# A nanobody against a DUF1330 protein, side chain by side chain

The target was a DUF1330 domain-containing protein from Pseudomonadota bacteria. Its binding site ran along a helix, through the following loop and onto neighboring strands.

Target sequence: MAAYVVITREKTLDPAKLDEYKQVAPATFERHPVMMLASHGRKEVVEGPPIDEILILEFASYDEAIAWYRSPEYQAVSETRLQGGEYRIIITEGLTAM

Starting nanobody: DVQLVESGGGLVQAGGSLRLSCAASGFTFSSKAMYWGRQAPGKGREWVSGINLDGTRTAYASSVKGRFTISRDNAKNTLYLQMNNLKPEDTALYYCARLIIINVYQDIYWGQGTQVTVSS

This is the structural model for those sequences.
């Protein structure tokens, strides 16, 4: 089963910290292949509170998405991300391919 | 300079097989996850498969799962895609790719592509 990671930045706190994070975060995918389904494209919040950014990632499985998120390499860079903003991150299993 | 050069495309009958290669240079290939993508005429680019730096983890689009196999040879700086049971809808320009950073954004570096044409 594919799994999806939905990442929203609910509030931007420190853009310089986000720039630092963006320089190092891609390396965390070198051990965990990922498909970028939505990244830096046009967006609109049509209902609910505003957000500053959204990313949607696809992993081969729920366990792979969890393994990436909980990896030592990602957790180390996530500290910088949290200095830069407030986030909501949801990992969910997808539907069976038809 | 980063270079990704695809080869192995061609014309093949439906049900046939092809093996694509991607020769990489200008970066440490063995430290990077690598990807295959494709673009059919008049359509957007879609990615097809990914492989982690040492080949122990792979991912596939649902449309190719079970038919395509990604692999890599880090000693030769080469990425492969074995395509079996090809269908006319697999007709596309196939690219190898890696993730990069451009102006603090995550982006994708694509090769020049190799054409795969599957006749019915």
């Amino acid at each position: 089963m594919a799994a999806y990671v939905v990442i929203t930045r609910e509030k931007t706190l420190d853009p310089a910290k986000l720039d630092e994070y963006k320089q190092v975060a891609p390396a965390t995918f070198e051990r965990h292949p990922v498909m970028m389904l939505a990244s830096h494209g046009r967006k609109e919040v049509v209902e609910g509170p505003p957000i500053d950014e959204i990313l949607i990632l696809e992993f081969a499985s729920y366990d792979e998405a969890i393994a990436w998120y909980r990896s030592p390499e990602y957790q180390a860079v996530s500290e910088t991300r949290l200095q830069g903003g407030e986030y909501r991150i949801i990992i969910t299993e997808g539907l069976t391919a038809m | 300079d980063v270079q990704l050069v695809e080869s192995g495309g061609g014309l093949v009958q439906a049900g046939g097989s092809l093996r694509l290669s991607c020769a990489a240079s200008g970066f440490t290939f063995s430290s990077k996850a690598m990807y295959w993508g494709r673009q059919a005429p008049g359509k957007g680019r879609e990615w097809v498969s990914g492989i982690n730096l040492d080949g122990t983890r792979t991912a596939y689009a649902s449309s190719v799962k079970g038919r395509f196999t990604i692999s890599r040879d880090n000693a030769k700086n080469t990425l492969y895609l074995q395509m079996n049971n090809l269908k006319p809808e697999d007709t596309a320009l196939y690219y190898c790719a890696r993730l990069i950073i451009i102006n603090v954004y995550q982006d994708i570096y694509w090769g020049q592509g190799t054409q795969v044409t599957v006749s019915s």

Numbering is sequential along each chain and follows no antibody scheme. Nothing was measured in a lab: structures and outcomes alike were computed predictions. Each trial made one or more substitutions in the baseline, the best nanobody up to that point, and was compared with it.

## CDR1 and CDR2 at the end of the helix

Trial 1 made Y35N, giving a poorer predicted binder than the baseline. In CDR1, Y35 had rested against the target's V34 and hydrogen-bonded to its backbone. With asparagine, the nanobody could not be placed reliably, perhaps because the shorter side chain could not span the same gap.

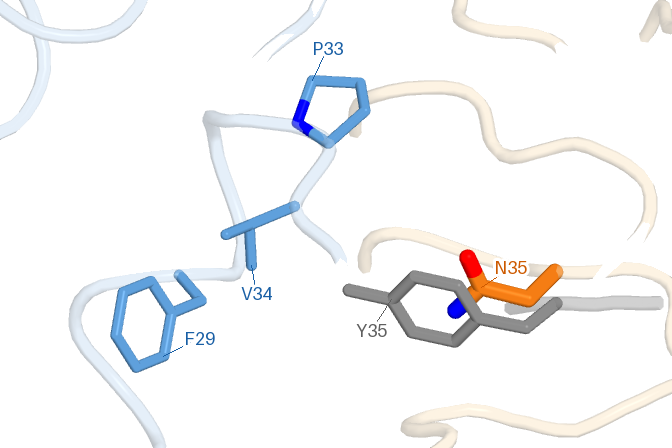
Y35N beside target residues F29, P33 and V34, with the old side chain in gray, the new one in orange and the target's residues in blue. Here and below, any dashes link polar atoms that lie close in one sampled model; only those that persist from model to model count as bonds in the text.

Trial 2 combined A33R, N52Y and I101Y, a set I'd call a loser for predicted binding. The binder's A33 had met the target's E30, N52 had met R31 and P33, and I101 had met Q23 and P26. All three replacements added bulk, so crowding was plausible, but no dependable pose emerged and no single substitution could be blamed.

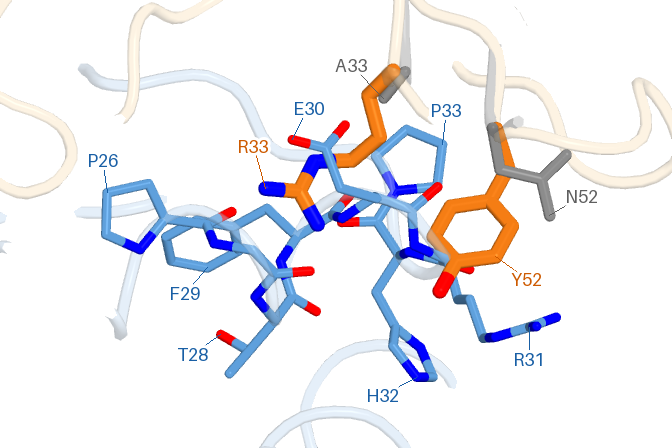
N52Y and A33R laid onto the baseline's pose, beside target residues P26 through P33.

Trial 3, N52S in CDR2, greatly improved predicted affinity and became the baseline. Serine gave up asparagine's hydrogen bond to the backbone of the target's R31 but stayed against R31 and P33. Nearby, the binder's D54 gained a salt bridge to R31, its S62 reached the target's A97, and its R57 lost a hydrogen bond to the target's H32. The smaller side chain may have let CDR2 settle more comfortably against the loop.

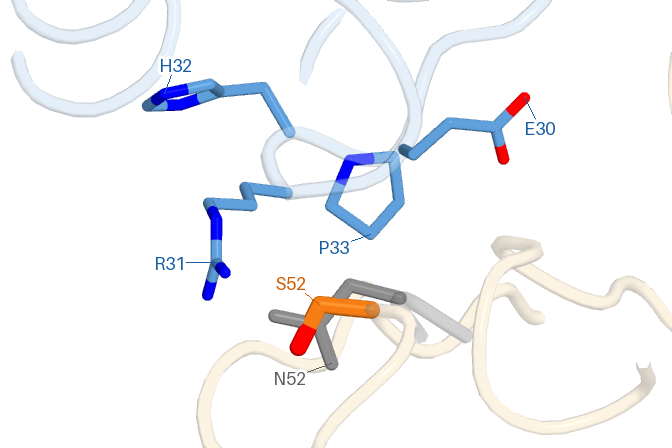
N52S with target residues E30, R31, H32 and P33.

## CDR3 along the helix

Trial 4 paired V104L with Q106L and was predicted to enhance affinity, so both were carried forward. V104 had touched only the target's K22, whereas leucine also reached D19 and Q23. L106 kept glutamine's contact with the target's P26 and added F29 and M36, while the binder's S62 left A97. Both leucines probably buried more nonpolar surface, including the carbon stems of polar side chains, though their shares could not be separated.

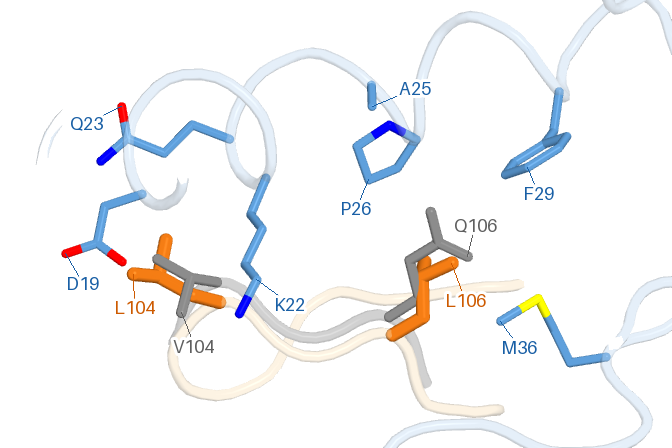
V104L and Q106L with target residues D19, K22, Q23, P26, F29 and M36.

## Around the target's loop

Trial 5 introduced K32H, Y35V and L99V, making a far poorer predicted binder than the baseline. K32 had formed a salt bridge with the target's E30, Y35 had engaged P33 and V34, and L99 had just grazed V34. The variant had no trustworthy pose. A mostly uncharged histidine and two shorter side chains could have removed several supports at once.

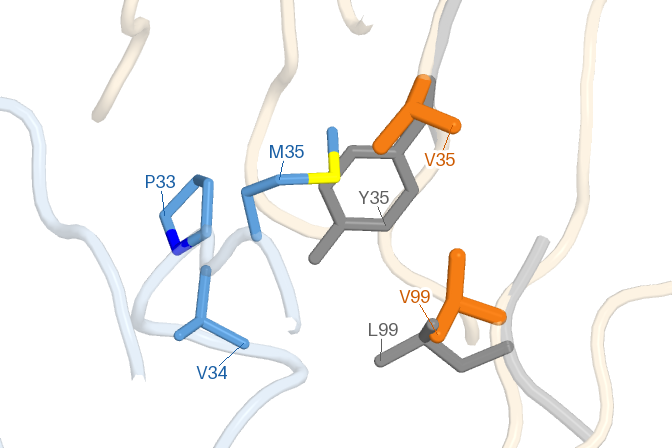
Y35V and L99V laid onto the baseline's pose, near target residues P33, V34 and M35.

Trial 6, A33M with I51V, was a loser for predicted binding. Methionine kept alanine's backbone hydrogen bond and packing with the target's E30 and extended to P33 and V34. Position 51 only brushed P33 either way. The binder's R57 regained its bond to the target's H32, but Y35 traded the target's P33 for M35, suggesting that methionine had intruded on its neighbor.

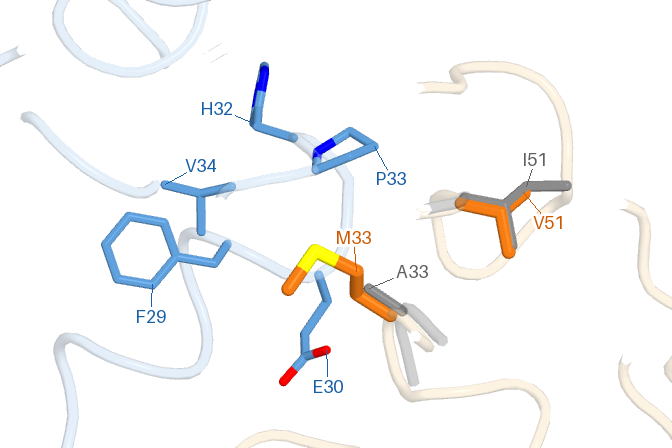
A33M and I51V with target residues F29, E30, H32, P33 and V34.

## Charge in CDR3

With Y105D in trial 7, predicted affinity improved, and the variant became the baseline. Tyrosine had leaned on the target's H40. Aspartate kept that contact and added a salt bridge to the target's K22, although it also sat near the target's negatively charged E53. The attraction apparently outweighed the repulsion.

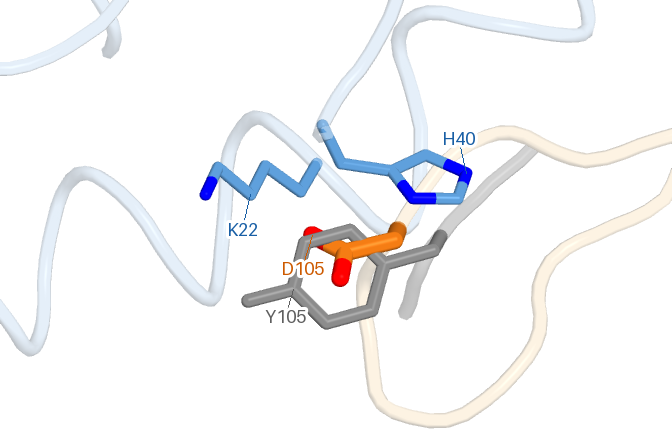
Y105D with target residues K22 and H40.

## Packing across the loop and helix

Trial 8 applied Y35N to this newer baseline and was predicted to reduce affinity. Asparagine touched the target's M35 but lost tyrosine's packing against P33 and V34 and its hydrogen bond to the V34 backbone. Elsewhere, the binder's L99 picked up the target's M36 and its I101 left Q23. A polar group alone seemed insufficient without the ring's reach and surface.

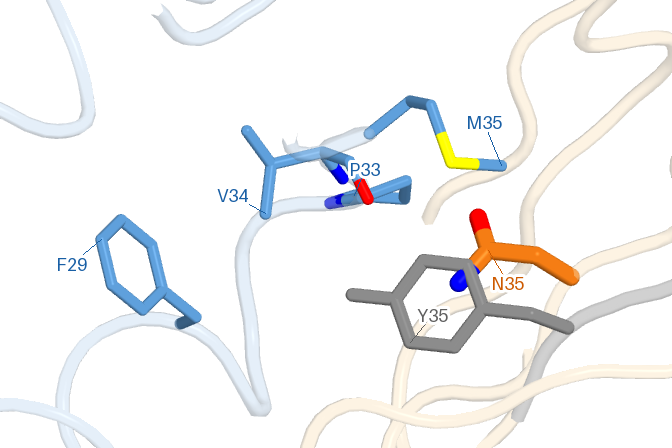
Y35N with target residues F29, P33, V34 and M35.

Trial 9, I101F in CDR3, made a poorer predicted binder than the baseline. Phenylalanine retained isoleucine's contacts with the target's Q23 and P26 and added K22. Those contacts did not explain the decline: touching more of the target did not guarantee a better fit.

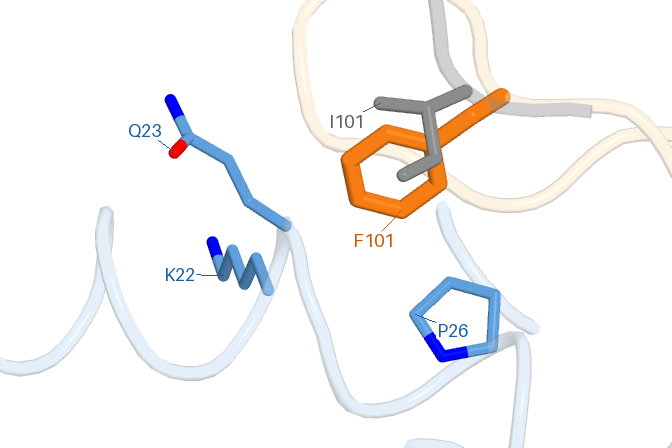
I101F with target residues K22, Q23 and P26.

Trial 10 combined Y35I, G50E and T58Y, which I'd call a heavy loser for predicted binding. Y35 had held the target's P33 and V34, while G50 and T58 had only skimmed the target's P33 and A60, respectively. No reliable pose remained. Isoleucine could not supply tyrosine's hydrogen bond, and glutamate may have lacked room where glycine had been.

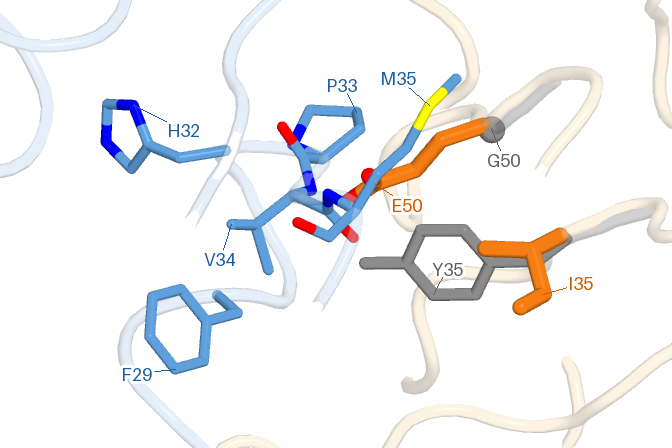
G50E and Y35I laid onto the baseline's pose, near target residues F29 and H32 through M35.

Trial 11 made S52M, D54W and A59V, and predicted affinity fell sharply. In the baseline, S52 had nestled against the target's R31 and P33, D54 had paired with R31, and A59 had touched the target's A60. The variant could not be positioned with confidence. It lost the salt-bridging charge and enlarged three CDR2 side chains, any of which might have mattered.

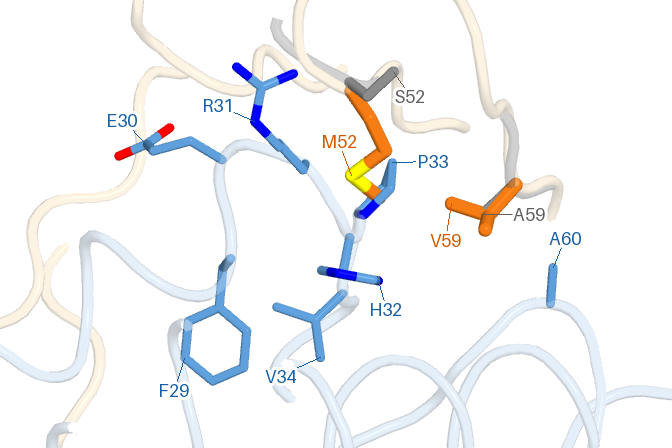
S52M and A59V laid onto the baseline's pose, near target residues F29 through V34 and A60.

Trial 12 tested A33M alone, and the prediction marked it as strongly affinity-reducing. Methionine preserved the contacts with the target's E30 and spread onto F29, P33 and V34. Meanwhile, the binder's Y35 and S52 both came off P33, and its R57 lost the hydrogen bond to the target's R31 backbone. Alanine's value probably lay in leaving space for these neighbors.

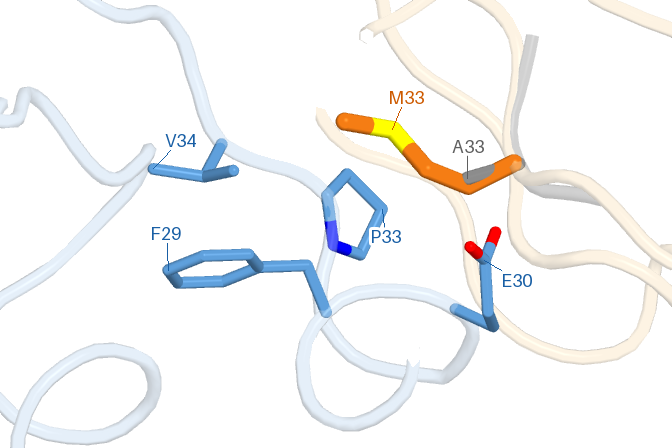
A33M with target residues F29, E30, P33 and V34.

Trial 13, S52P with D107G, gave a much poorer predicted binder than the baseline. Proline still met the target's R31 and P33, while glycine lost aspartate's faint contact with H40. The binder's R57 left P33, and its W47 replaced A59 against the target's A60. These modest shifts did not account for so large a drop. Stiffening CDR2 with proline or loosening CDR3 with glycine might have contributed.

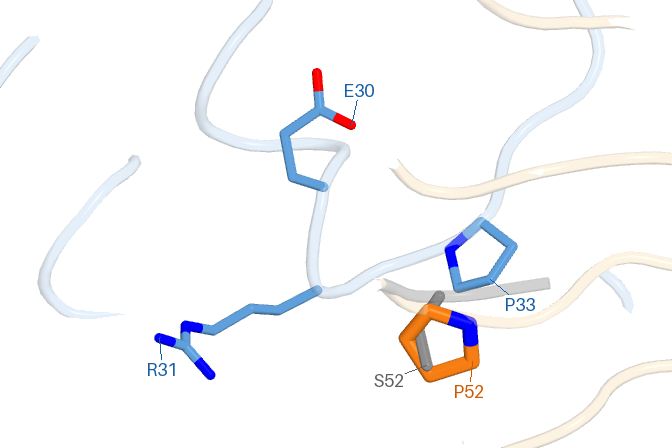
S52P with target residues E30, R31 and P33.

## CDR3 between helix and strands, and the neighboring CDRs

Trial 14 brought I101T, D105E and I108V, and predicted affinity improved, so all three entered the baseline. T101 barely reached the target's P26, where isoleucine had packed against both Q23 and P26. E105 kept aspartate's salt bridge to the target's K22, its contact with H40 and its proximity to E53. V108 lost a marginal contact with the target's M36. These changes offered no clear explanation, and none could be credited alone.

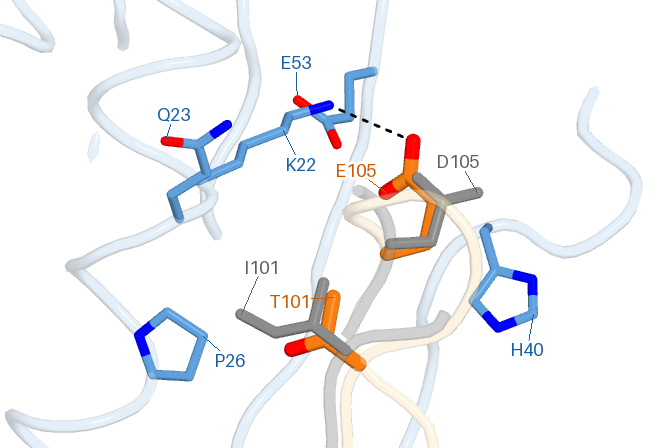
D105E and I101T with target residues K22, Q23, P26, H40 and E53.

Trial 15 combined S31Y, S52R and L106M and was predicted to reduce affinity severely. S31 had grazed the target's E30, and S52 had sat against R31 and P33. L106 had packed against the target's P26 and M36, with backbone hydrogen bonds to S39 and H40. No convincing pose emerged. A large, positive arginine beside the target's R31 was one plausible cause.

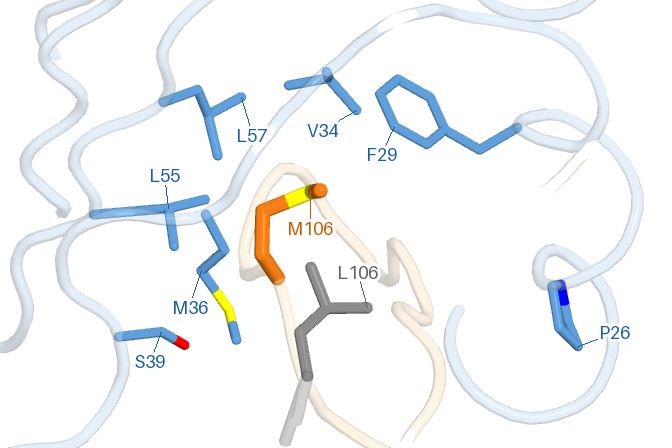
L106M with target residues including P26, F29, M36 and S39.

Trial 16, L106I, made a binder predicted to be about equivalent to the baseline, which kept its leucine. Isoleucine preserved the packing against the target's P26 and M36 and the backbone bonds to S39 and H40. It also touched F29, and the binder's L99 reached M36. This nonpolar patch seemed to accept either branching pattern.

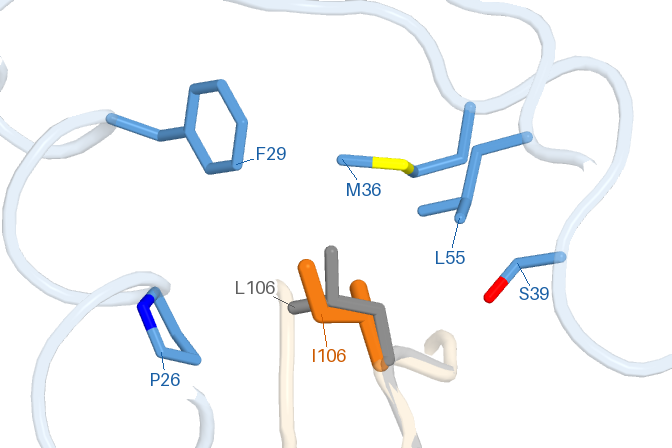
L106I with target residues P26, F29, M36, S39 and L55.

Trial 17 paired S52K with L106I, and I'd call it a major loser for predicted binding. No pose was reliable enough to show what became of the old contacts. Since L106I alone had been neutral on the same baseline, S52K was the likely cause. Lysine put length and positive charge where serine had fitted beside the target's R31 and P33.

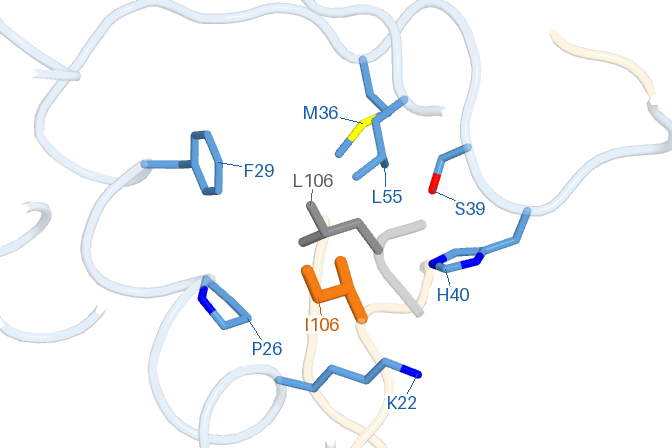
L106I with target residues including K22, P26, F29, M36 and H40.

With D107H in trial 18, predicted affinity was roughly retained, and the baseline stayed unchanged. Histidine lost aspartate's hydrogen bond to the target's H40 and found no steady partner. The binder's W47 moved its hydrogen bond from the target's M36 backbone to E58, and L106 gained the target's F29. The binder's L53 stopped packing against E30, and its E105 lost the salt bridge to K22. The gains may have offset the losses.

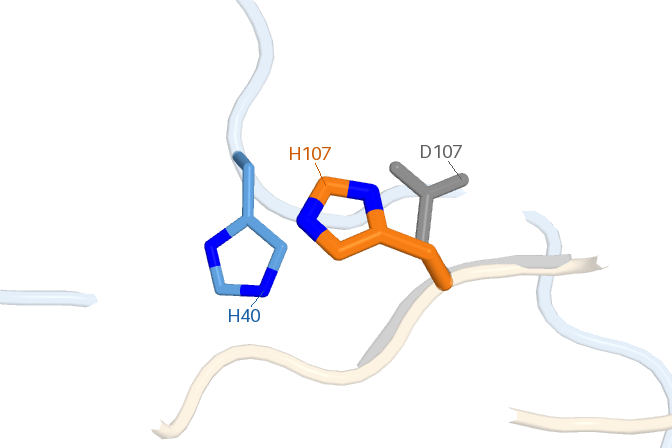
D107H with target residue H40.

Trial 19, A59S with L104I, was predicted to reduce affinity. Serine kept alanine's contact with the target's A60, while I104 held the target's D19 and K22 but lost Q23. The binder's E105 and L106 added packing against K22 and F29, respectively, and its W47 lost the bond to the M36 backbone. Leucine's shape may have suited the helix better, but A59S could also have contributed.

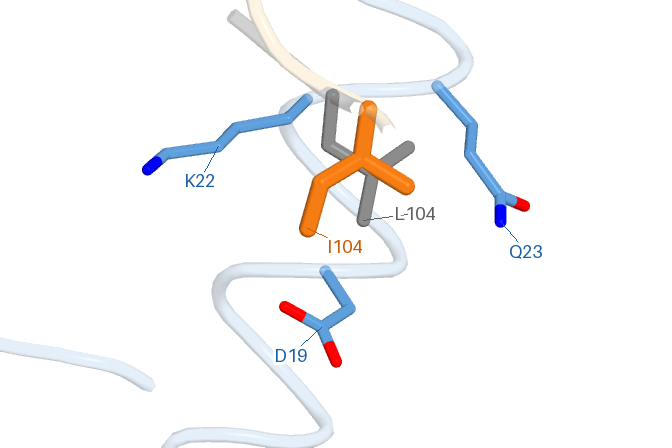
L104I with target residues D19, K22 and Q23.

## The whole interface

The best design was the variant from trial 14, carrying N52S, I101T, V104L, Y105E, Q106L and I108V relative to the start. It ranked far above the starting nanobody in predicted binding, with a confidently modelled interface.

Final sequence: DVQLVESGGGLVQAGGSLRLSCAASGFTFSSKAMYWGRQAPGKGREWVSGISLDGTRTAYASSVKGRFTISRDNAKNTLYLQMNNLKPEDTALYYCARLITINLELDVYWGQGTQVTVSS

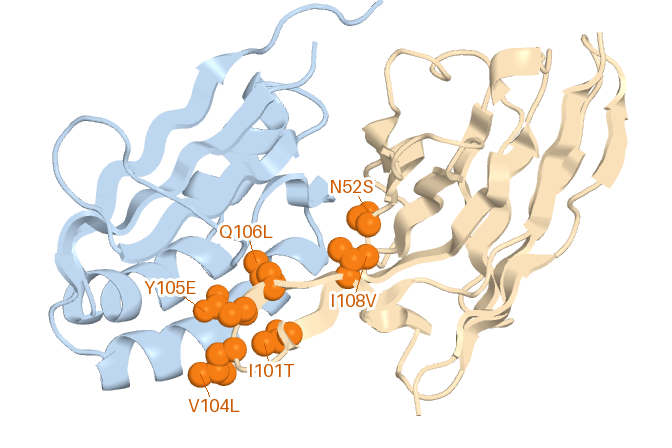
The final complex, with the target in pale blue, the binder in pale orange and the side chains that differ from the start as orange spheres.

Along the target's E30 to V34 stretch, the predictions favored a close, uncrowded fit: alanine at binder position 33, serine at 52, and tyrosine at 35 for both packing and a hydrogen bond. Around them, the binder's K32, D54 and R57 complemented the charges of the target's E30, R31 and E64, while its L53 and W47 bonded to the target's backbone.

In CDR3, the predictions favored leucine at 104 against the target's helix, and leucine or isoleucine at 106 against the target's P26 and M36. They also favored an acidic residue at 105, near the target's K22. Position 107 tolerated histidine in place of aspartate.

They argued against replacing the binder's Y35, enlarging A33 or putting an aromatic ring at 101. Every variant with a bulky residue, a positive charge or proline at 52 also ranked lower, although each carried other substitutions. Above all, they disfavored extra contacts at the target's loop that came at a neighboring side chain's expense.